The target was the integrase/recombinase XerD from Clostridium, possibly a single domain of it: MRKKLSMNKSNTMTFAMGFEEYIDNCKVRNLRSATIKRYKESINTIYKFIDSSTPLEELAKDTLDKFVINCKENLKINDVILHTYLRELKTLMYYFMRCDYIPTFKIQLTKVNKKPVETYTDG

The starting nanobody, numbered sequentially along the chain: QVKLEESGGGLVQAGGSLRLSCAASGSVSLIDSVGWFRQAPGKEREFVADIDWDDSSTYYADSVKGRFTIYRDNYKNTVYLQMNSLKPEDTAVYYCNAIVPYGDGPYWGQGTQVTVSS

Backbone model:
């Protein structure tokens, strides 16, 4: 009899898996195909700063703050593009809260963007 | 379960003013925030301004700061965009967008045309 290796890999839902579920939900709800296409294009940029394999339970209130800092430090994007990503990420995180994948909390983008967060990567 | 209706667009000369309205109806107590976006012909939709439903705090795109003001009227469940010192590059269809908690949106209005002539 072959002995199966007991590698206890957690089959946790990842950020990418949650995004694809959200997209399926959008299709069922008949969101405009142009809006869905924009989300699929935007998520690839978001993945540069929030790893697609990140377990959903690791997404927290400070995820948006870290995303803003990383975008400003590593991309030369204007505030229009940044805020568009932030609204899309907020919508996605609220979907995860509805599904009970993450705890419920208020996301206020006006407070995330009102003052620069002075956070350093070696801190 | 939230419906948005924009109004107040029109034709105006450069340097002029317009006020856009975004009237919300349905389950309006669920609204978390309202944003304004605009789309010029052949261009992608771009962010303009955002207002939080709880404390009315605001955020603006740099291109409109000092010229545009977003605010709400709690009695009418309406968000306004006061646009002053309009420029031809402000010409676009303006859309309002509502985010609700728990990802039941997003909700978009139908759009209202703003045309700024030189």
């Amino acid at each position: 009899m072959r002995k199966k290796l007991s590698m206890n890999k957690s089959n946790t839902m990842t950020f990418a898996m949650g995004f694809e579920e959200y997209i399926d939900n959008c299709k069922v709800r008949n969101l405009r195909s142009a809006t869905i296409k924009r989300y699929k294009e935007s998520i690839n940029t978001i993945y540069k700063f929030i790893d697609s394999s990140t377990p959903l339970e690791e997404l927290a209130k400070d995820t948006l703050d870290k995303f803003v800092i990383n975008c400003k430090e590593n991309l030369k994007i204007n505030d229009v593009i940044l805020h568009t990503y932030l609204r899309e990420l907020k919508t996605l995180m609220y979907y995860f809260m509805r599904c009970d994948y993450i705890p419920t909390f208020k996301i206020q983008l006006t407070k995330v963007n009102k003052k620069p967060v002075e956070t350093y990567t070696d801190g | 379960q939230v419906k948005l209706e924009e109004s107040g667009g029109g034709l105006v000369q450069a340097g002029g003013s317009l006020r856009l309205s975004c009237a919300a109806s349905g389950s309006v107590s669920l609204i978390d925030s309202v944003g304004w976006f605009r789309q010029a012909p052949g261009k992608e939709r771009e962010f303009v301004a955002d207002i939080d439903w709880d404390d009315s705090s605001t955020y603006y795109a740099d291109s409109v700061k000092g010229r545009f003001t977003i605010y709400r009227d709690n009695y009418k469940n309406t968000v306004y965009l006061q646009m002053n010192s309009l420029k031809p590059e402000d010409t676009a269809v303006y859309y309002c967008n509502a985010i609700v908690p728990y990802g039941d949106g997003p909700y978009w209005g139908q759009g209202t045309q703003v045309t700024v002539s030189s």

All structures and binding effects here were computed rather than measured, and may be mistaken.

## Mutant 1: S33→R

In the starting design, which served as the first reference, S33 in CDR1 hydrogen-bonded to target K90. S33→R was predicted to diminish binding greatly, and no reliable pose emerged. A long, positive side chain probably suited neither the space nor the charge near target K90 and R87.

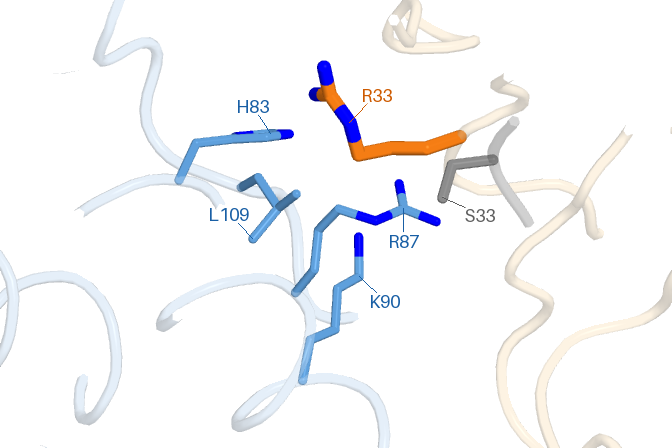
S33→R beside target H83, R87, K90 and L109, with the old side chain gray, the new one orange and target residues blue. Here and below, any dashes link polar atoms that lie close in one sampled model; a bond that most other predictions lack is treated as absent in the text.

## Mutant 2: S33→F

S33→F put an aromatic ring in place of the same serine and its hydrogen bond to target K90. The mutant ranked far worse and could not be placed with confidence. Since phenylalanine is neutral, charge could not explain both results; the bulk it shares with arginine was a plausible cause.

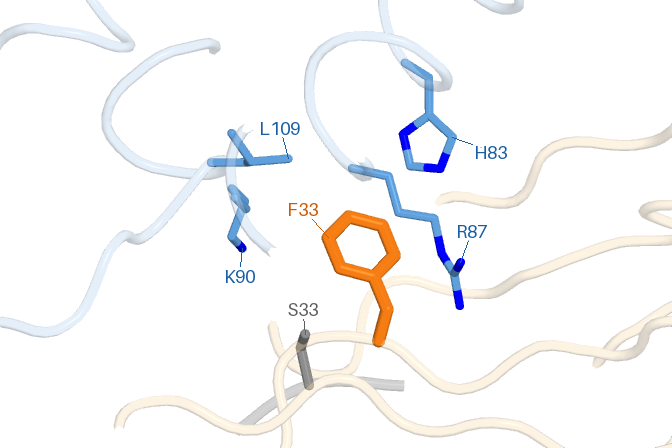
S33→F with target H83, R87, K90 and L109.

## Mutant 3: G35→E

G35, at the end of CDR1, only grazed target R87. With G35→E the modelled interaction got much weaker, and the pose was uncertain. Glutamate can pair with arginine, but there may have been no room for its side chain here.

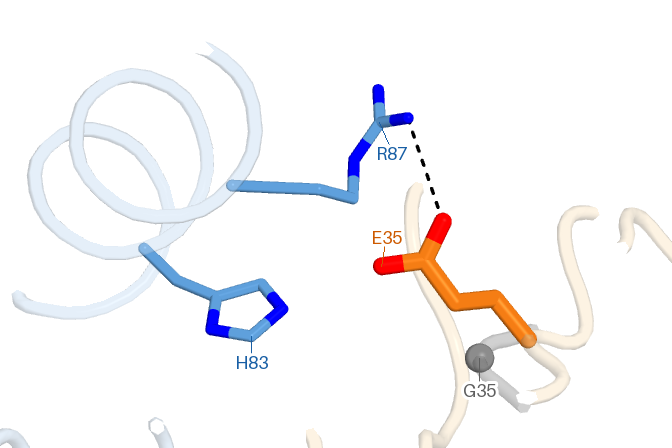
G35→E with target H83 and R87.

## Mutant 4: Y59→E

Y59 in CDR2 lay against target H83, T110 and N113. Y59→E was inferior by the score. The glutamate touched and hydrogen-bonded to target H83 but no longer packed against the other residues, and binder D50 lost its own bond to that histidine. The mutation seemed to give up a broad aromatic surface merely to exchange one hydrogen bond for another.

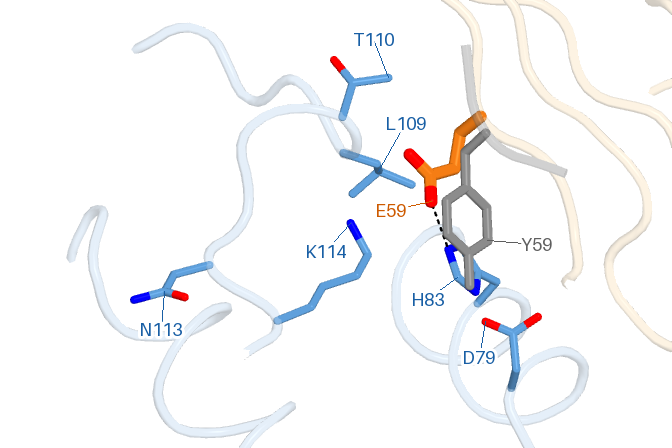
Y59→E with target D79, H83, L109, T110, N113 and K114.

## Mutant 5: D32→Y

D32 in CDR1 formed salt bridges with target K90 and K106, and both packed against and hydrogen-bonded to target Y94. D32→Y was predicted to diminish binding sharply, leaving no trustworthy pose. The neutral, larger tyrosine presumably could not replace a carboxylate held between lysines.

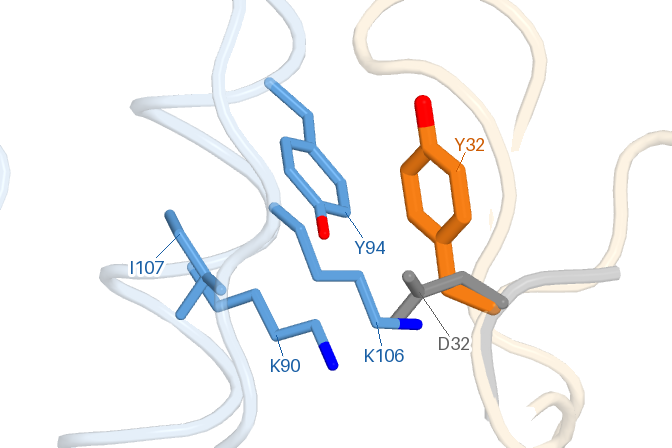
D32→Y laid onto the reference pose, with target K90, Y94, K106 and I107.

## Mutant 6: D50→G

D50 in CDR2 hydrogen-bonded to target H83 and lay against target R87, forming a salt bridge with it. D50→G ranked far worse, with no dependable placement on the target. Removing the side chain likely cost an important charge pair, and glycine may also have loosened the strand.

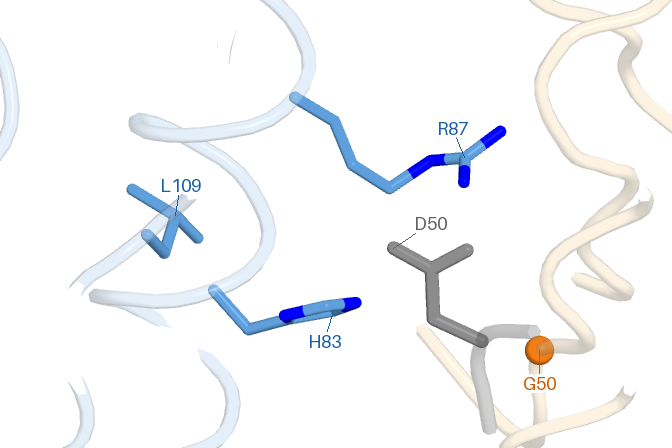
D50→G with target H83, R87 and L109.

## Mutant 7: G103→Y

G103 in CDR3 made only glancing contact with target Y94 and Y95. G103→Y ranked about the same, and the starting design remained the reference. The tyrosine just brushed target R98, while binder D104 lost its backbone hydrogen bond to target R29. The position apparently had room for a ring but offered it little to hold.

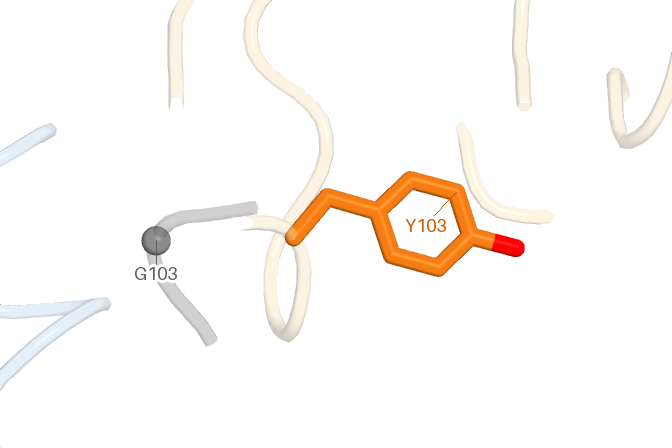
G103→Y, with the old binder laid onto the new pose and no target residue near enough to draw.

## Mutant 8: S33→L

S33→L replaced the CDR1 serine that bonded to target K90 with a branched hydrocarbon. It was predicted to boost binding and became the reference.

The leucine packed against target R87. Binder R45 gained hydrogen bonds to target T35 and R38, and binder Y59 gained one to the backbone of target D79. Meanwhile, binder D32 and D52 lost their salt bridges to target K106, and D52 its bond to target Q108. Leucine may have fitted along the arginine where longer side chains could not, though the wider rearrangement made the cause hard to isolate.

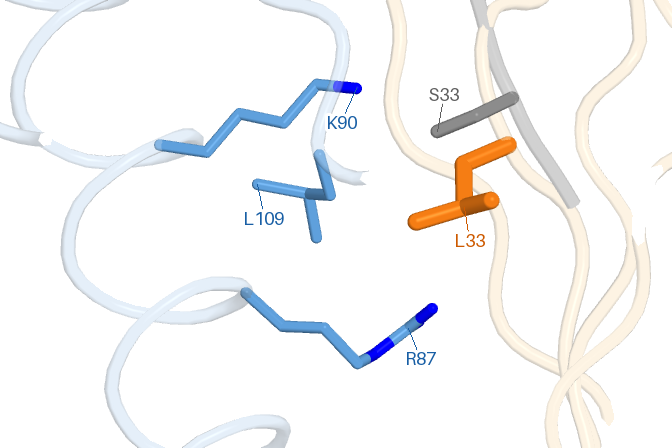
S33→L with target R87, K90 and L109.

## Mutant 9: G35→Q

G35→Q added a neutral amide to the CDR1 glycine that still skimmed target R87. The mutant was far inferior by the score and yielded no convincing pose. Glutamine and glutamate are similar in size but differ in charge, so their shared outcome pointed to crowding.

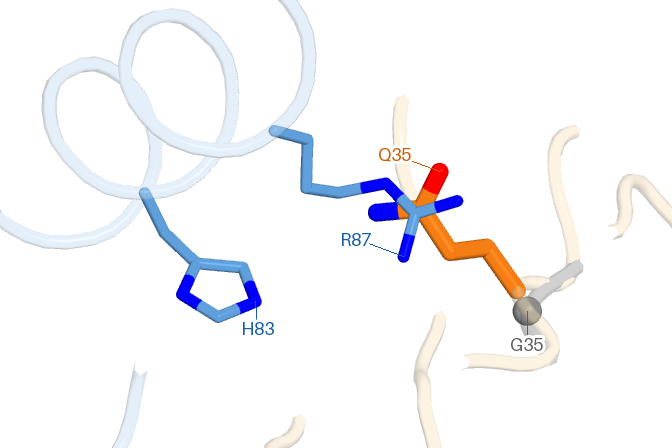
G35→Q laid onto the reference pose, with target H83 and R87.

## Mutant 10: P106→L

In the reference, P106 in CDR3 nestled among target Y22, L31, Y39 and T91, with a backbone hydrogen bond to target R29. With P106→L the modelled interaction got weaker.

Leucine kept only the packing with target Y39. Binder Y102 came away from target Y94 and F105, and binder R45 lost its bond to target T35, although binder D32 regained its salt bridge to target K106. Proline's compact, rigid ring probably both fitted the pocket and held the loop in shape.

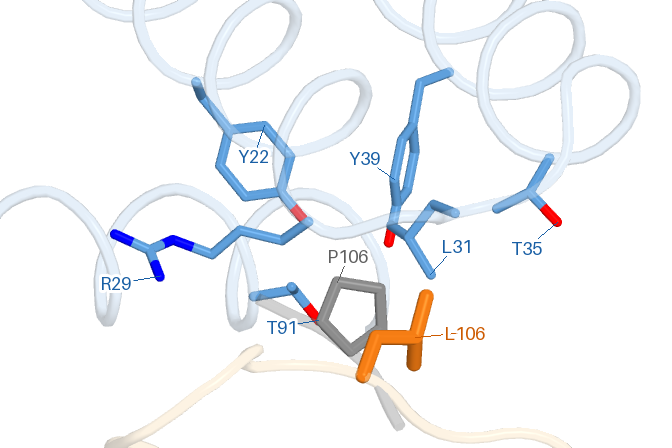
P106→L with target Y22, R29, L31, T35, Y39 and T91.

## Mutant 11: Y107→S

Y107 in CDR3 had only marginal contact with target R29. Y107→S ranked far worse. The serine made no lasting target contact, binder Y102 left target F105, and binder P106 left target Y22. The backbone hydrogen bond of binder D104 switched from target N25 to R29. These changes suggested that the tyrosine mattered mainly by supporting the loop.

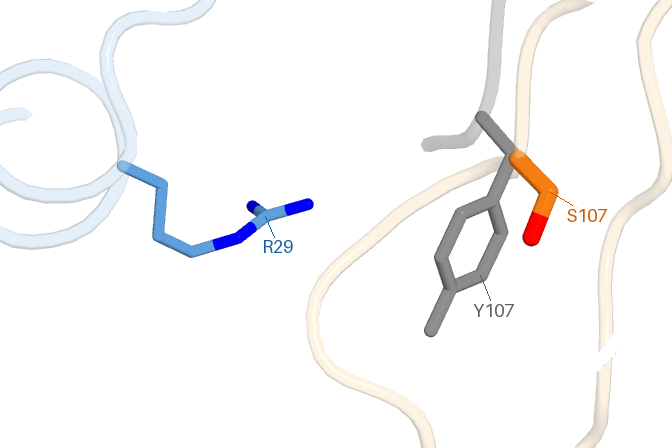
Y107→S with target R29.

## Mutant 12: G103→S

G103 in CDR3 now lightly touched target Y94, Y95 and R98. G103→S was superior by the score and was carried forward alongside L33.

Serine's own contacts were just as faint, but neighbouring binder D104 gained a salt bridge to target R98. A small side chain may have favored a loop shape that presented this aspartate well, a benefit not seen with tyrosine in the earlier background.

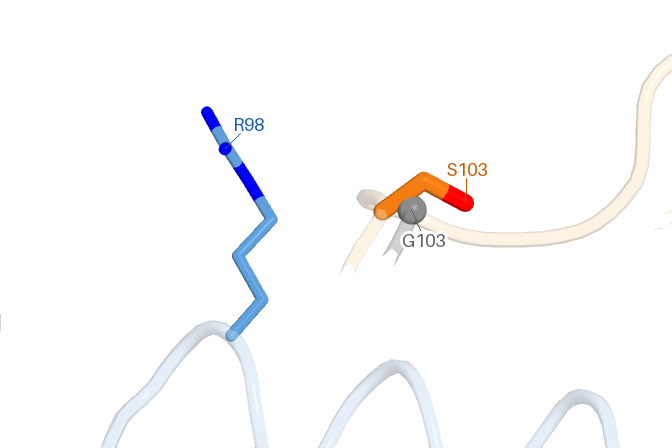
G103→S with target R98.

## Mutant 13: I99→V

I99 in CDR3 packed against target R87, K90 and Y94. I99→V was predicted to diminish binding. Valine kept the contacts with target K90 and Y94 but no longer packed on R87, and binder G109 lost a backbone hydrogen bond to target R32. Isoleucine's extra carbon was probably needed to span this surface.

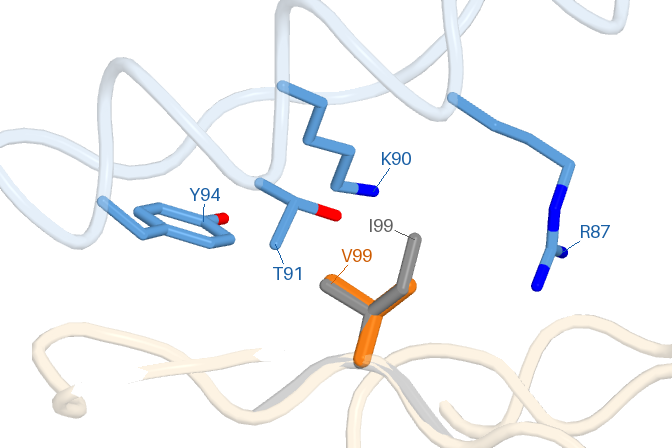
I99→V with target R87, K90, T91 and Y94.

## Mutant 14: S57→Y

S57 in CDR2 sat just within reach of target T110. S57→Y ranked worse. The ring packed against that threonine with no apparent losses elsewhere, so the contacts did not explain the decline.

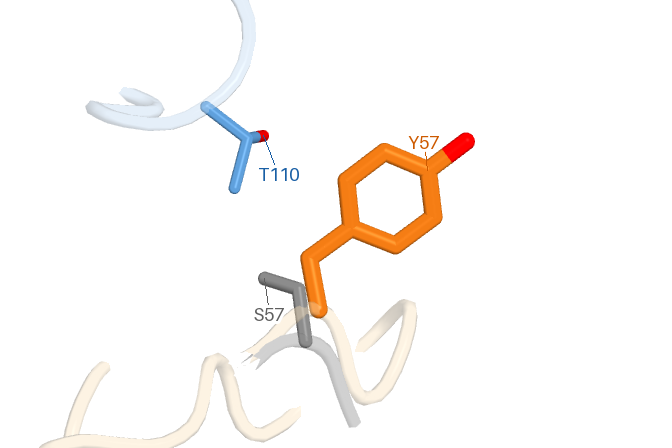
S57→Y with target T110.

## Mutant 15: L33→D

L33 in CDR1 rested against target R87. With L33→D the modelled interaction got stronger, and this mutant, retaining S103, became the reference.

The aspartate formed a salt bridge with target R87. Binder D32 recovered its bridge to target K106, and binder A61 packed against target V80. Leucine and aspartate branch at the same point and are both shorter than arginine or phenylalanine. The site therefore seemed to favor modest size, with negative charge an added advantage.

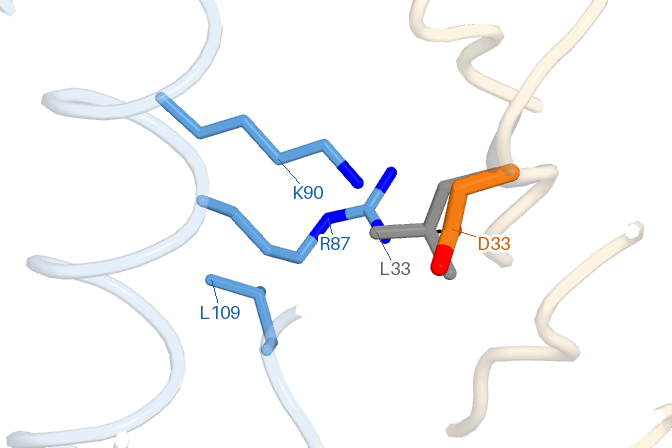
L33→D with target R87, K90 and L109.

## Mutant 16: G105→H

G105 in CDR3 passed close to target Y22, R29 and T91 with little contact. G105→H was far inferior by the score.

Histidine packed against target R29 and L31, and new salt bridges joined binder D33, E44 and D104 to target K90, R38 and R29, respectively. However, binder D104 lost its bridge to target R98, and binder P106 its backbone bond to target R29. The ring likely displaced a closely fitted stretch of loop, at a cost the new charge pairs did not repay.

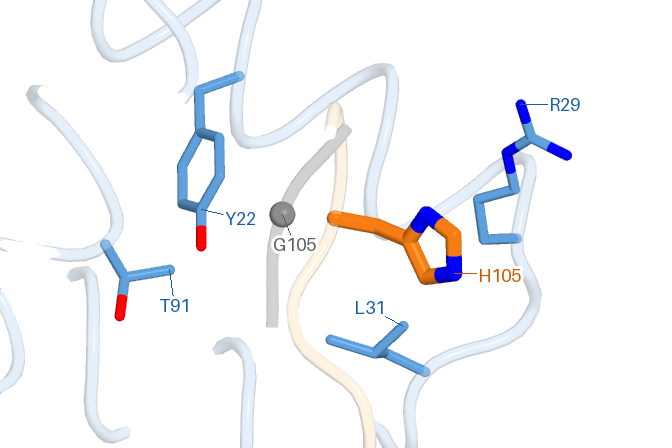
G105→H with target Y22, R29, L31 and T91.

## Mutant 17: N97→V

N97, at the base of CDR3, hydrogen-bonded to target R87. N97→V was predicted to diminish binding greatly.

Valine scarcely reached the arginine, and the pose shifted. Binder F47 came off target R87, binder R45 lost its bond to target T35, and binder E44 moved away from the like-charged target E41. Binder D33, D50 and D52 gained contacts with target K90, T110 and K106, respectively. The asparagine's hydrogen bond, which valine's side chain cannot make, had probably helped fix the nanobody's orientation.

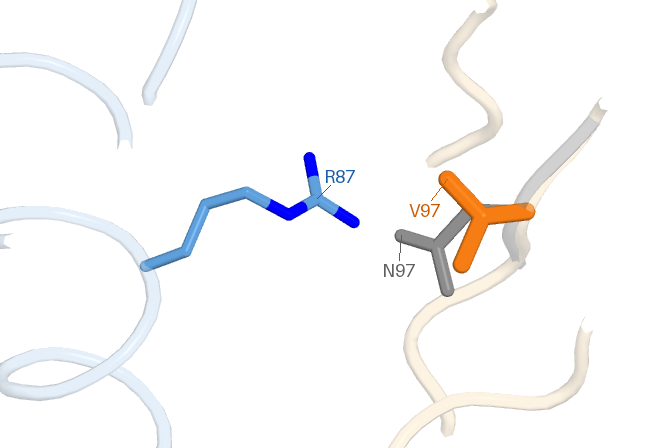
N97→V with target R87, the old binder laid onto the new pose.

## The resulting design

The best design was mutant 15, which carried S33→D/G103→S. It ranked far better than the starting nanobody, and its interface was predicted with confidence.

Its sequence was: QVKLEESGGGLVQAGGSLRLSCAASGSVSLIDDVGWFRQAPGKEREFVADIDWDDSSTYYADSVKGRFTIYRDNYKNTVYLQMNSLKPEDTAVYYCNAIVPYSDGPYWGQGTQVTVSS

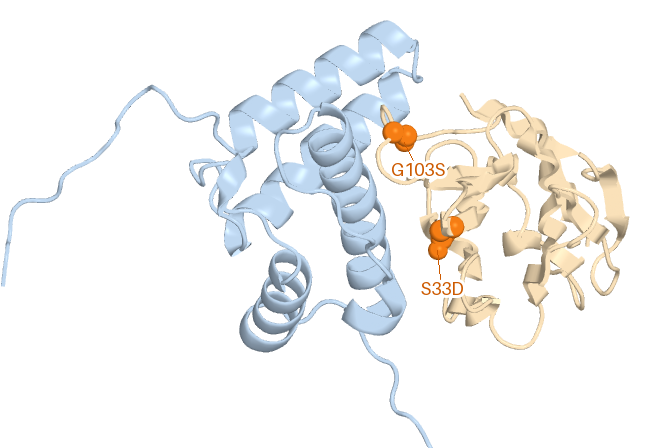
The final complex, with the target pale blue, the binder pale orange and the side chains that differ from the start as orange spheres.

## What the predictions favor

The predictions favored short acidic side chains facing the target's basic residues. Target R87 was central, pairing with binder D33 and D50, hydrogen-bonding to binder N97, and packing against binder F37, F47 and I99. Binder D32 bridged target K90 and K106, and binder D104 paired with target R98.

Around these charges, the models favored well-fitted hydrophobic groups: binder Y59 against target V80 and H83, isoleucine at binder position 99, and proline at binder position 106 among target Y22, C26, L31 and Y39. Binder Y102 covered target Y94, M97 and F105, although it was never mutated. Residues with little direct contact also counted, as binder G35, S103, G105 and Y107 appeared to provide clearance or shape the CDR3 loop.

The changes to avoid in the binder were long or aromatic side chains at position 33, added bulk at 35, 57 or 105, loss of the acids at 32 and 50 or the amide at 97, and replacement of Y59, I99, P106 or Y107 with residues that pack less well. New contacts alone did not ensure stronger predicted binding, especially when they came at the expense of the CDR3 fit.